The surface we are looking at belongs to THEM4, an acyl-coenzyme A thioesterase. Our antibody Fv covered a patch where the end of a helix, a few strands and some loops came together, mixing charged side chains with exposed backbone and nonpolar spots. All the structures and binding effects I describe came from computer prediction, with no laboratory measurement behind them.

Here is the target: MEQALQDKFAPETRCFGCGPSNPKGLHIKSFPEGDGLVCRFTPEEHHEGFPGFLNGGIIGTLFDCHMNWTAAYFLMKRDNLPSPAPTVTAEFSVQLLKPTPSRQELLIRARVVEAQGRRVKVEGELVASGEVTARASGTFVAVKQGHPAWGRW

And here is the starting antibody: VH: QVHLEESGGGLVKPGGSLRLSCVASGFTFSSKHMSWIRQAPGKGLEWLSYINKDGSVISNADSMKGRFTISRDNARSSLYLQVHSLRVEDTAVYYCARIWYHERFGDDYIEHWGQGTLVTVSS VL: QSALTQPPSASGTPGQRVTISCSGSSSNIGNGDVHWYQQLPGTAPKLLIYSNSNRASGVPDRFSGSRSGTSASLAISGLRSEDEADYYCAADSNYVPAWVFGTGTKVTVL

Predicted starting complex, target first:
Amino acid sequence: MEQALQDKFAPETRCFGCGPSNPKGLHIKSFPEGDGLVCRFTPEEHHEGFPGFLNGGIIGTLFDCHMNWTAAYFLMKRDNLPSPAPTVTAEFSVQLLKPTPSRQELLIRARVVEAQGRRVKVEGELVASGEVTARASGTFVAVKQGHPAWGRW
Amino acid sequence: QVHLEESGGGLVKPGGSLRLSCVASGFTFSSKHMSWIRQAPGKGLEWLSYINKDGSVISNADSMKGRFTISRDNARSSLYLQVHSLRVEDTAVYYCARIWYHERFGDDYIEHWGQGTLVTVSS
Amino acid sequence: QSALTQPPSASGTPGQRVTISCSGSSSNIGNGDVHWYQQLPGTAPKLLIYSNSNRASGVPDRFSGSRSGTSASLAISGLRSEDEADYYCAADSNYVPAWVFGTGTKVTVL
């Protein structure tokens, strides 16, 4: 059985978006797919904005965490690290193109589009029922020894 | 306004020891990471050592080989480099430097330099 | 460990553009950011460019930095006599606070 990156490398973390050990978190799971990562997420009633549709802030959380992991995993492979690089979000943006339906499986795909040194640019798409309902882009930065986020995963 | 004043250099015989000091002013010393760099006469720059603001992280160049020890005293706004078992090739100007640091992303670079203190190792 | 490679010298006449290369490997320039330092004769080095392309405070816009792959470049446009100095690149590291300097380039204004 394939194991999600979060479960394999960061089982004890408590991030609201992706921490496996946060009992109130979203528990997003990211898996390698091609040259990027894929996350499957099924929203429930308490994730909704208006009834039947996913809250825009939850969409932001899905992209932020999933794209961050995409950057971290890319750096792990590029630099032959024993685990994903300890990346933090520098900025990200989300375009909400269509209402995203709740109570069905969503696909969030992300891939690296540019990287230089410790900085990685990532793009993502959210797909519901075969339609792109949101797009995102962001910049993620690996931190160095001594930073509070060092060893975050 | 940022000022870094190195001292403690001078003439020393091979095998000797020195303690280099750097007194900082014009900024909150305890909030800044610091470094030592040296330059042999007529030669290029060589990074030696780094110490973060509270002393919990130290990073050393291989060239130090355990002979040099960086430390700091935040109460005195002072940075130190203890140098032991000096060799002729350790003859250089030794620079104290302040590190610029981005708290969120951890970017760092050598930002401000003192004027240096000359260590001459000769018999 | 190994210093970054720079040409030992470069020259130009007033008003010309001079470029200085800085060559490394994937373990330094390809790994971290590149910074540039100016050392006027008899003085301590001074920060010129940080994080590949950003000018330090007070540095004229005729100085510019760029980076591609494992190479970086400093350009001085509108060369002036006061630009006669030694120039050093430095690369930082991605995961530890550490630096390696280039071999240095003496710029002469003819």

Residues are numbered sequentially along each chain, without an antibody numbering scheme. A script chose the edits and applied them to the best design so far, which I call the template.

Step one, light-chain D33E, was predicted to be neutral. In CDR-L1, Asp33 formed a salt bridge with the target's Arg119, and glutamate kept it, while light-chain Asn31 gained a hydrogen bond to the target's Asp79. Either acid apparently reached the arginine, and the template stayed unchanged.

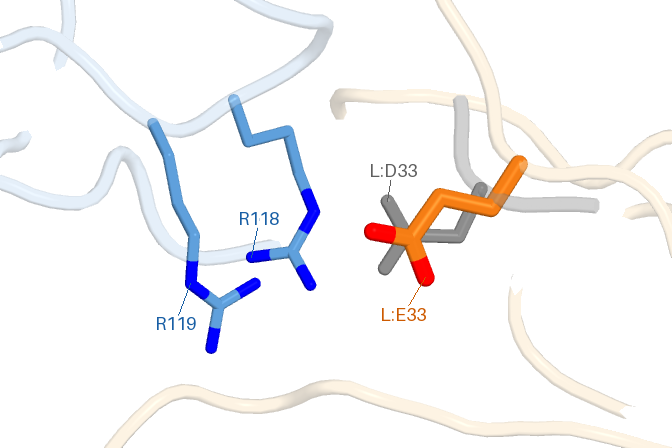
Light-chain D33E is shown with the target's Arg118 and Arg119, with the old side chain in gray, the new one in orange and target residues in blue. The close-ups each come from a single predicted structure, whose polar contacts are dashed; the text counts only contacts that most of the models share.

Step two combined heavy-chain R104H with light-chain G30R/S93T and performed about as well as the template in silico. In CDR-H3, histidine preserved the arginine's hydrogen bonds to the target's Thr89 and His147. Light-chain Arg30 made a backbone hydrogen bond with the target's Gly117 and leaned against its Arg78, bringing like charges together. Light-chain Thr93 lost the serine's backbone hydrogen bond to the target's Lys144. Gains and losses may have cancelled, and nothing was kept.

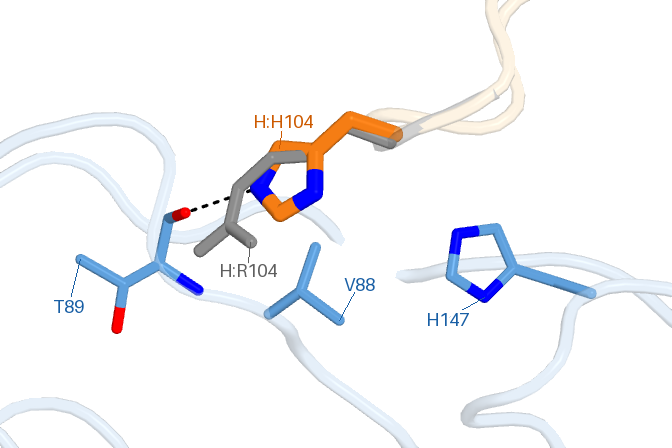
Heavy-chain R104H is shown with the target's Val88, Thr89 and His147.

In step three, light-chain S93N made no appreciable predicted difference. This CDR-L3 position held the target's Lys144 through a backbone hydrogen bond, which asparagine offered just as serine had. The serine stayed.

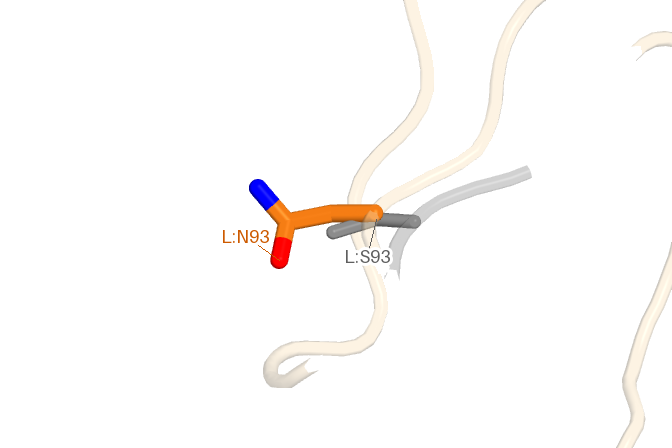
Light-chain S93N is shown, with no target residue near enough to be drawn.

Step four, heavy-chain G106W/D108E with light-chain N94D, was predicted to be strongly deleterious. In the template, heavy-chain Gly106 lay lightly against the target's Arg118, Lys144 and His147, heavy-chain Asp108 paired with that lysine, and light-chain Asn94 hydrogen-bonded to the backbone of that arginine. The edited antibody could not be placed reliably on the target, so there were no new contacts to interpret, and the set was dropped.

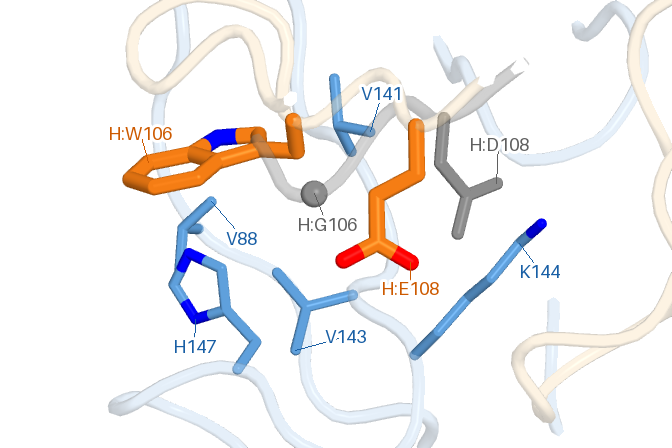
Heavy-chain G106W/D108E is shown with the target's Val88, Val141, Val143, Lys144 and His147.

Step five took heavy-chain G106W alone, and it underperformed in silico. The tryptophan found contact with the target's Gly146 and His147, but heavy-chain Glu103 lost its backbone hydrogen bond to that histidine. A bulky ring in place of glycine probably disturbed the seating of CDR-H3. Glycine stayed, and the milder loss suggested that the other edits had added to the damage in step four.

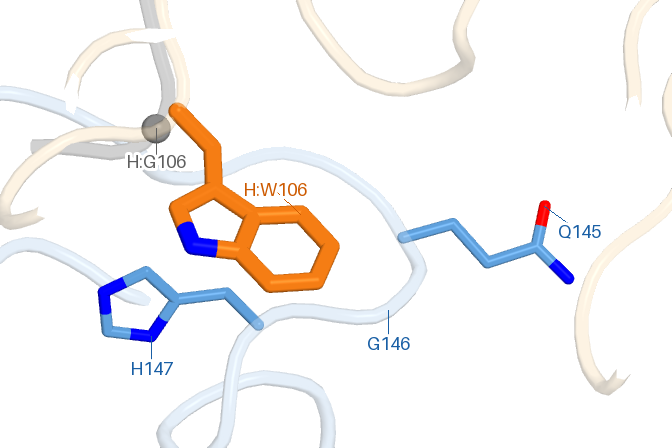
Heavy-chain G106W is shown with the target's Gln145, Gly146 and His147.

For step six, heavy-chain Y101F/R104L with light-chain Y95R, the prediction was deleterious. Light-chain Tyr95 had hydrogen-bonded to the target's Asp79 while resting against its Leu81 and Trp150. Arginine kept those nonpolar contacts but lost the bond and, despite its charge, formed no salt bridge. In the heavy chain, Leu104 gave up the hydrogen bond to the target's Thr89, and Phe101 lost a faint contact with its His147. Any of these could have mattered, and all were discarded.

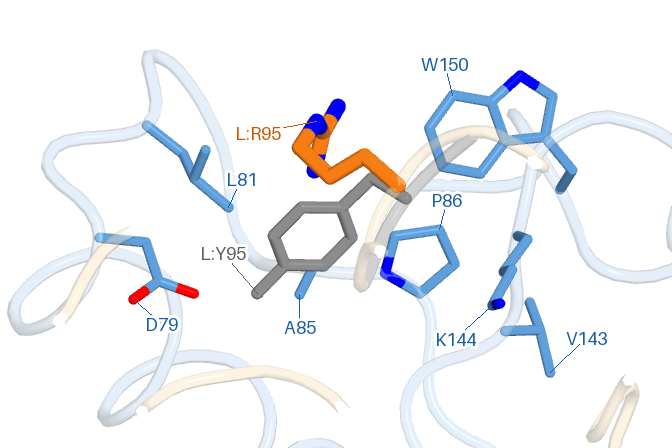
Light-chain Y95R is shown with target residues including Asp79, Leu81 and Trp150.

Step seven, heavy-chain V57F, outperformed the template in silico. This CDR-H2 valine had touched the target's Gln145, and phenylalanine extended the contact to Gly146. Glycine leaves its backbone exposed, which plausibly suited a flat ring. Heavy-chain Asn52 also gained a hydrogen bond to that backbone, while CDR-H3 traded backbone bonds to the target's His147 for bonds to its Arg118 and Arg119. This design became the template.

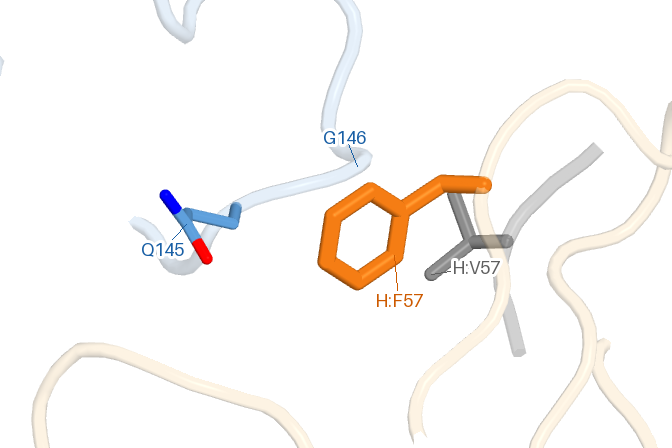
Heavy-chain V57F is shown with the target's Gln145 and Gly146.

Step eight brought heavy-chain E103F/R104Y with light-chain N52H and was predicted to be beneficial. Where heavy-chain Glu103 had simply rested on the target's His147, phenylalanine covered both His147 and Pro148 and restored the backbone hydrogen bond. Heavy-chain Tyr104 exchanged the arginine's bond to the target's Thr89 for contact with its Ala90. Light-chain His52, in CDR-L2, made no lasting contact. Aromatic rings on these largely nonpolar surfaces were a likely explanation, though no edit was isolated. All three were carried forward.

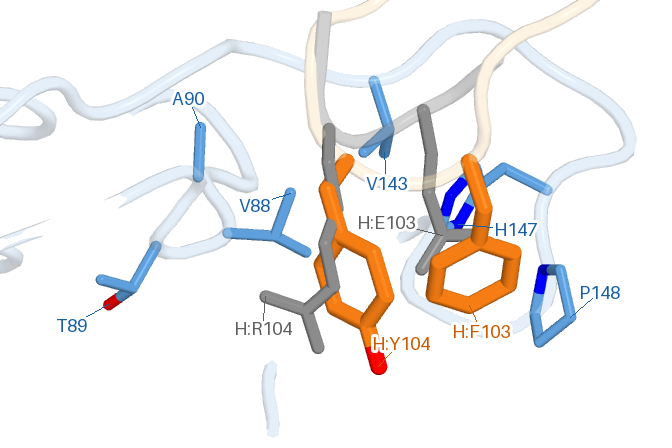
Heavy-chain E103F/R104Y is shown with target residues including Thr89, Ala90, His147 and Pro148.

In step nine, heavy-chain F57Q/F105E underperformed in silico. Gln57 kept the contacts with the target's Gln145 and Gly146 and even added a hydrogen bond. Phe105, however, had lain against the target's Ala90 and Glu91, with a backbone bond to its Arg119, whereas glutamate only grazed its Val141. Putting an acid near the target's own glutamate seemed the likelier cost, though the edits were not separated. Both phenylalanines stayed.

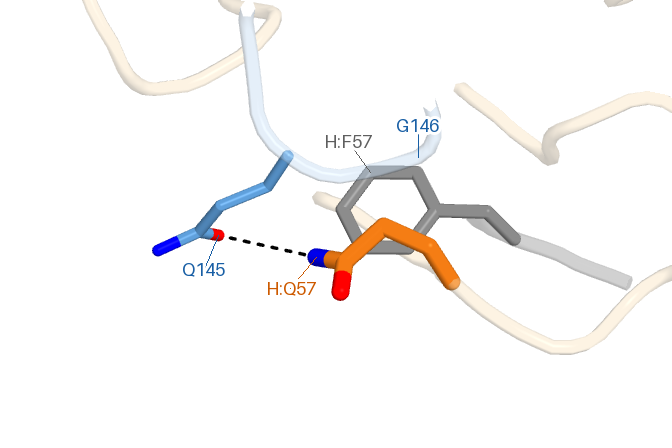
Heavy-chain F57Q is shown with the target's Gln145 and Gly146.

Step ten was light-chain D92G, and it was predicted to be deleterious. The CDR-L3 aspartate had formed salt bridges with the target's Arg118 and Lys144, and glycine lost both. Heavy-chain Asp108 picked up a bridge to that arginine, apparently without making up the difference. The aspartate was retained.

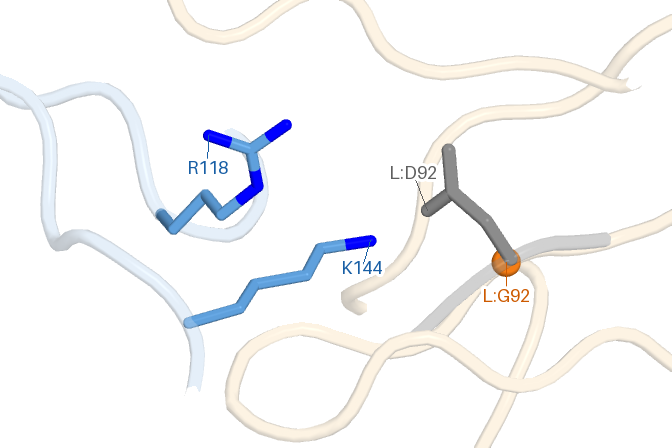
Light-chain D92G is shown with the target's Arg118 and Lys144.

Step eleven paired heavy-chain F57V/F103E with light-chain S93D and underperformed the template in silico. Heavy-chain Val57 no longer reached the target's Gly146, and heavy-chain Glu103 only brushed its His147, losing Pro148. Light-chain Asp93 kept the backbone bond to the target's Lys144. The result fitted the idea that the two rings were useful, and the template stood.

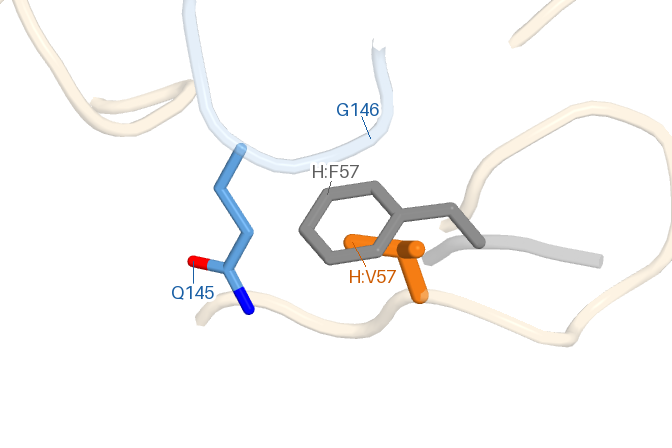
Heavy-chain F57V is shown with the target's Gln145 and Gly146.

A deleterious effect was predicted for step twelve, heavy-chain Y104F with light-chain N94Q. Phenylalanine still touched the target's Ala90, as tyrosine had. The longer glutamine stayed against the target's Gly117 and Arg118, but its hydrogen bond moved from the arginine's backbone to the glycine's. Such small changes did not clearly explain the loss, and neither edit was kept.

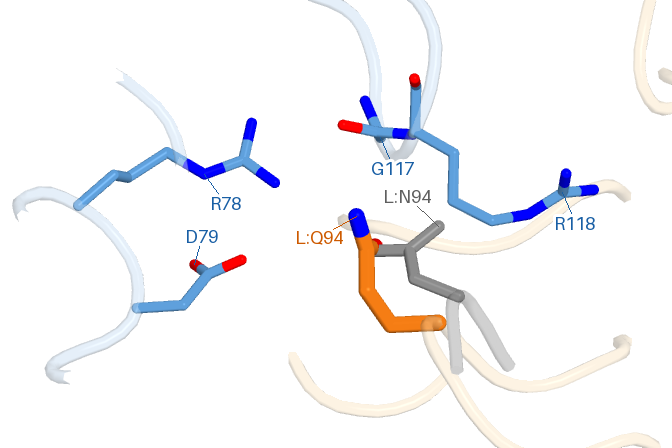
Light-chain N94Q is shown with the target's Arg78, Asp79, Gly117 and Arg118.

Step thirteen, heavy-chain D108S with light-chain V96S, outperformed the template in silico. Heavy-chain Ser108 gave up the aspartate's salt bridge to the target's Lys144, and light-chain position 96 remained at the fringe of the interface. Meanwhile, heavy-chain Tyr101 moved its hydrogen bond from the target's His147 to the backbone of Lys144 and settled against that lysine. The smaller serine at 108 may have made room for this, although the credit could not be divided. Both edits entered the template.

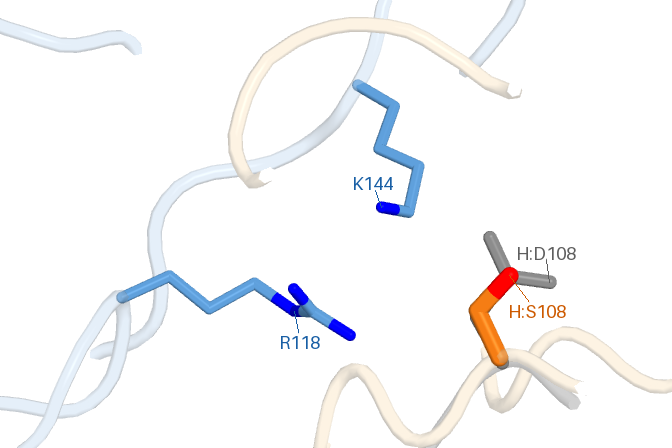
Heavy-chain D108S is shown with the target's Arg118 and Lys144.

In step fourteen, heavy-chain S108Q was predicted to be strongly deleterious. Like serine, glutamine hardly touched the target itself. Yet heavy-chain Tyr101 lost its hold on the target's Lys144, and light-chain Asn94 lost its hydrogen bond to the target's Arg118. A longer side chain probably crowded these neighbours, which would also fit the glutamate in step four. Serine stayed.

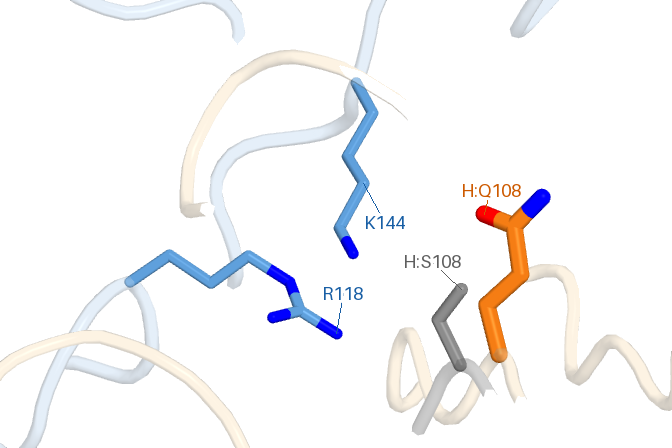
Heavy-chain S108Q is shown with the target's Arg118 and Lys144.

The best design overall was therefore the one from step thirteen, carrying heavy-chain V57F/E103F/R104Y/D108S and light-chain N52H/V96S. It far outperformed the starting antibody in silico, with a confidently modelled interface.

Here is its sequence: VH: QVHLEESGGGLVKPGGSLRLSCVASGFTFSSKHMSWIRQAPGKGLEWLSYINKDGSFISNADSMKGRFTISRDNARSSLYLQVHSLRVEDTAVYYCARIWYHFYFGDSYIEHWGQGTLVTVSS VL: QSALTQPPSASGTPGQRVTISCSGSSSNIGNGDVHWYQQLPGTAPKLLIYSHSNRASGVPDRFSGSRSGTSASLAISGLRSEDEADYYCAADSNYSPAWVFGTGTKVTVL

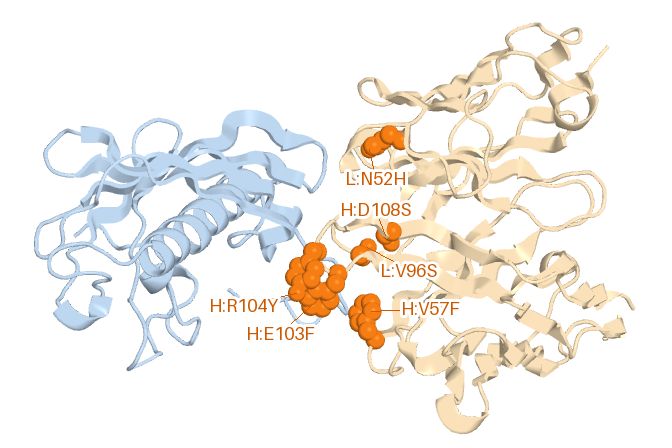
The whole final complex is shown with the target in pale blue, the antibody in pale orange and the side chains that differ from the start as orange spheres.

So what did this target want? The predictions favored aromatic rings at heavy-chain 57 and 103, over the target's loop from Gln145 to Pro148, and at heavy-chain 104 and 105, against the strand around its Ala90. They favored an acid at light-chain 92 for the target's Arg118 and Lys144, with acids at light-chain 33 and heavy-chain 107 also meeting the target's arginines. The best model kept light-chain Tyr95 against the target's Asp79, Leu81 and Trp150, light-chain Asn94 on its Arg118, and heavy-chain Tyr101 on its Lys144, though none of these was tested alone. The changes to avoid, on these predictions, were removing the acid at light-chain 92, replacing the glycine at heavy-chain 106 with something bulky, and putting a long side chain at heavy-chain 108.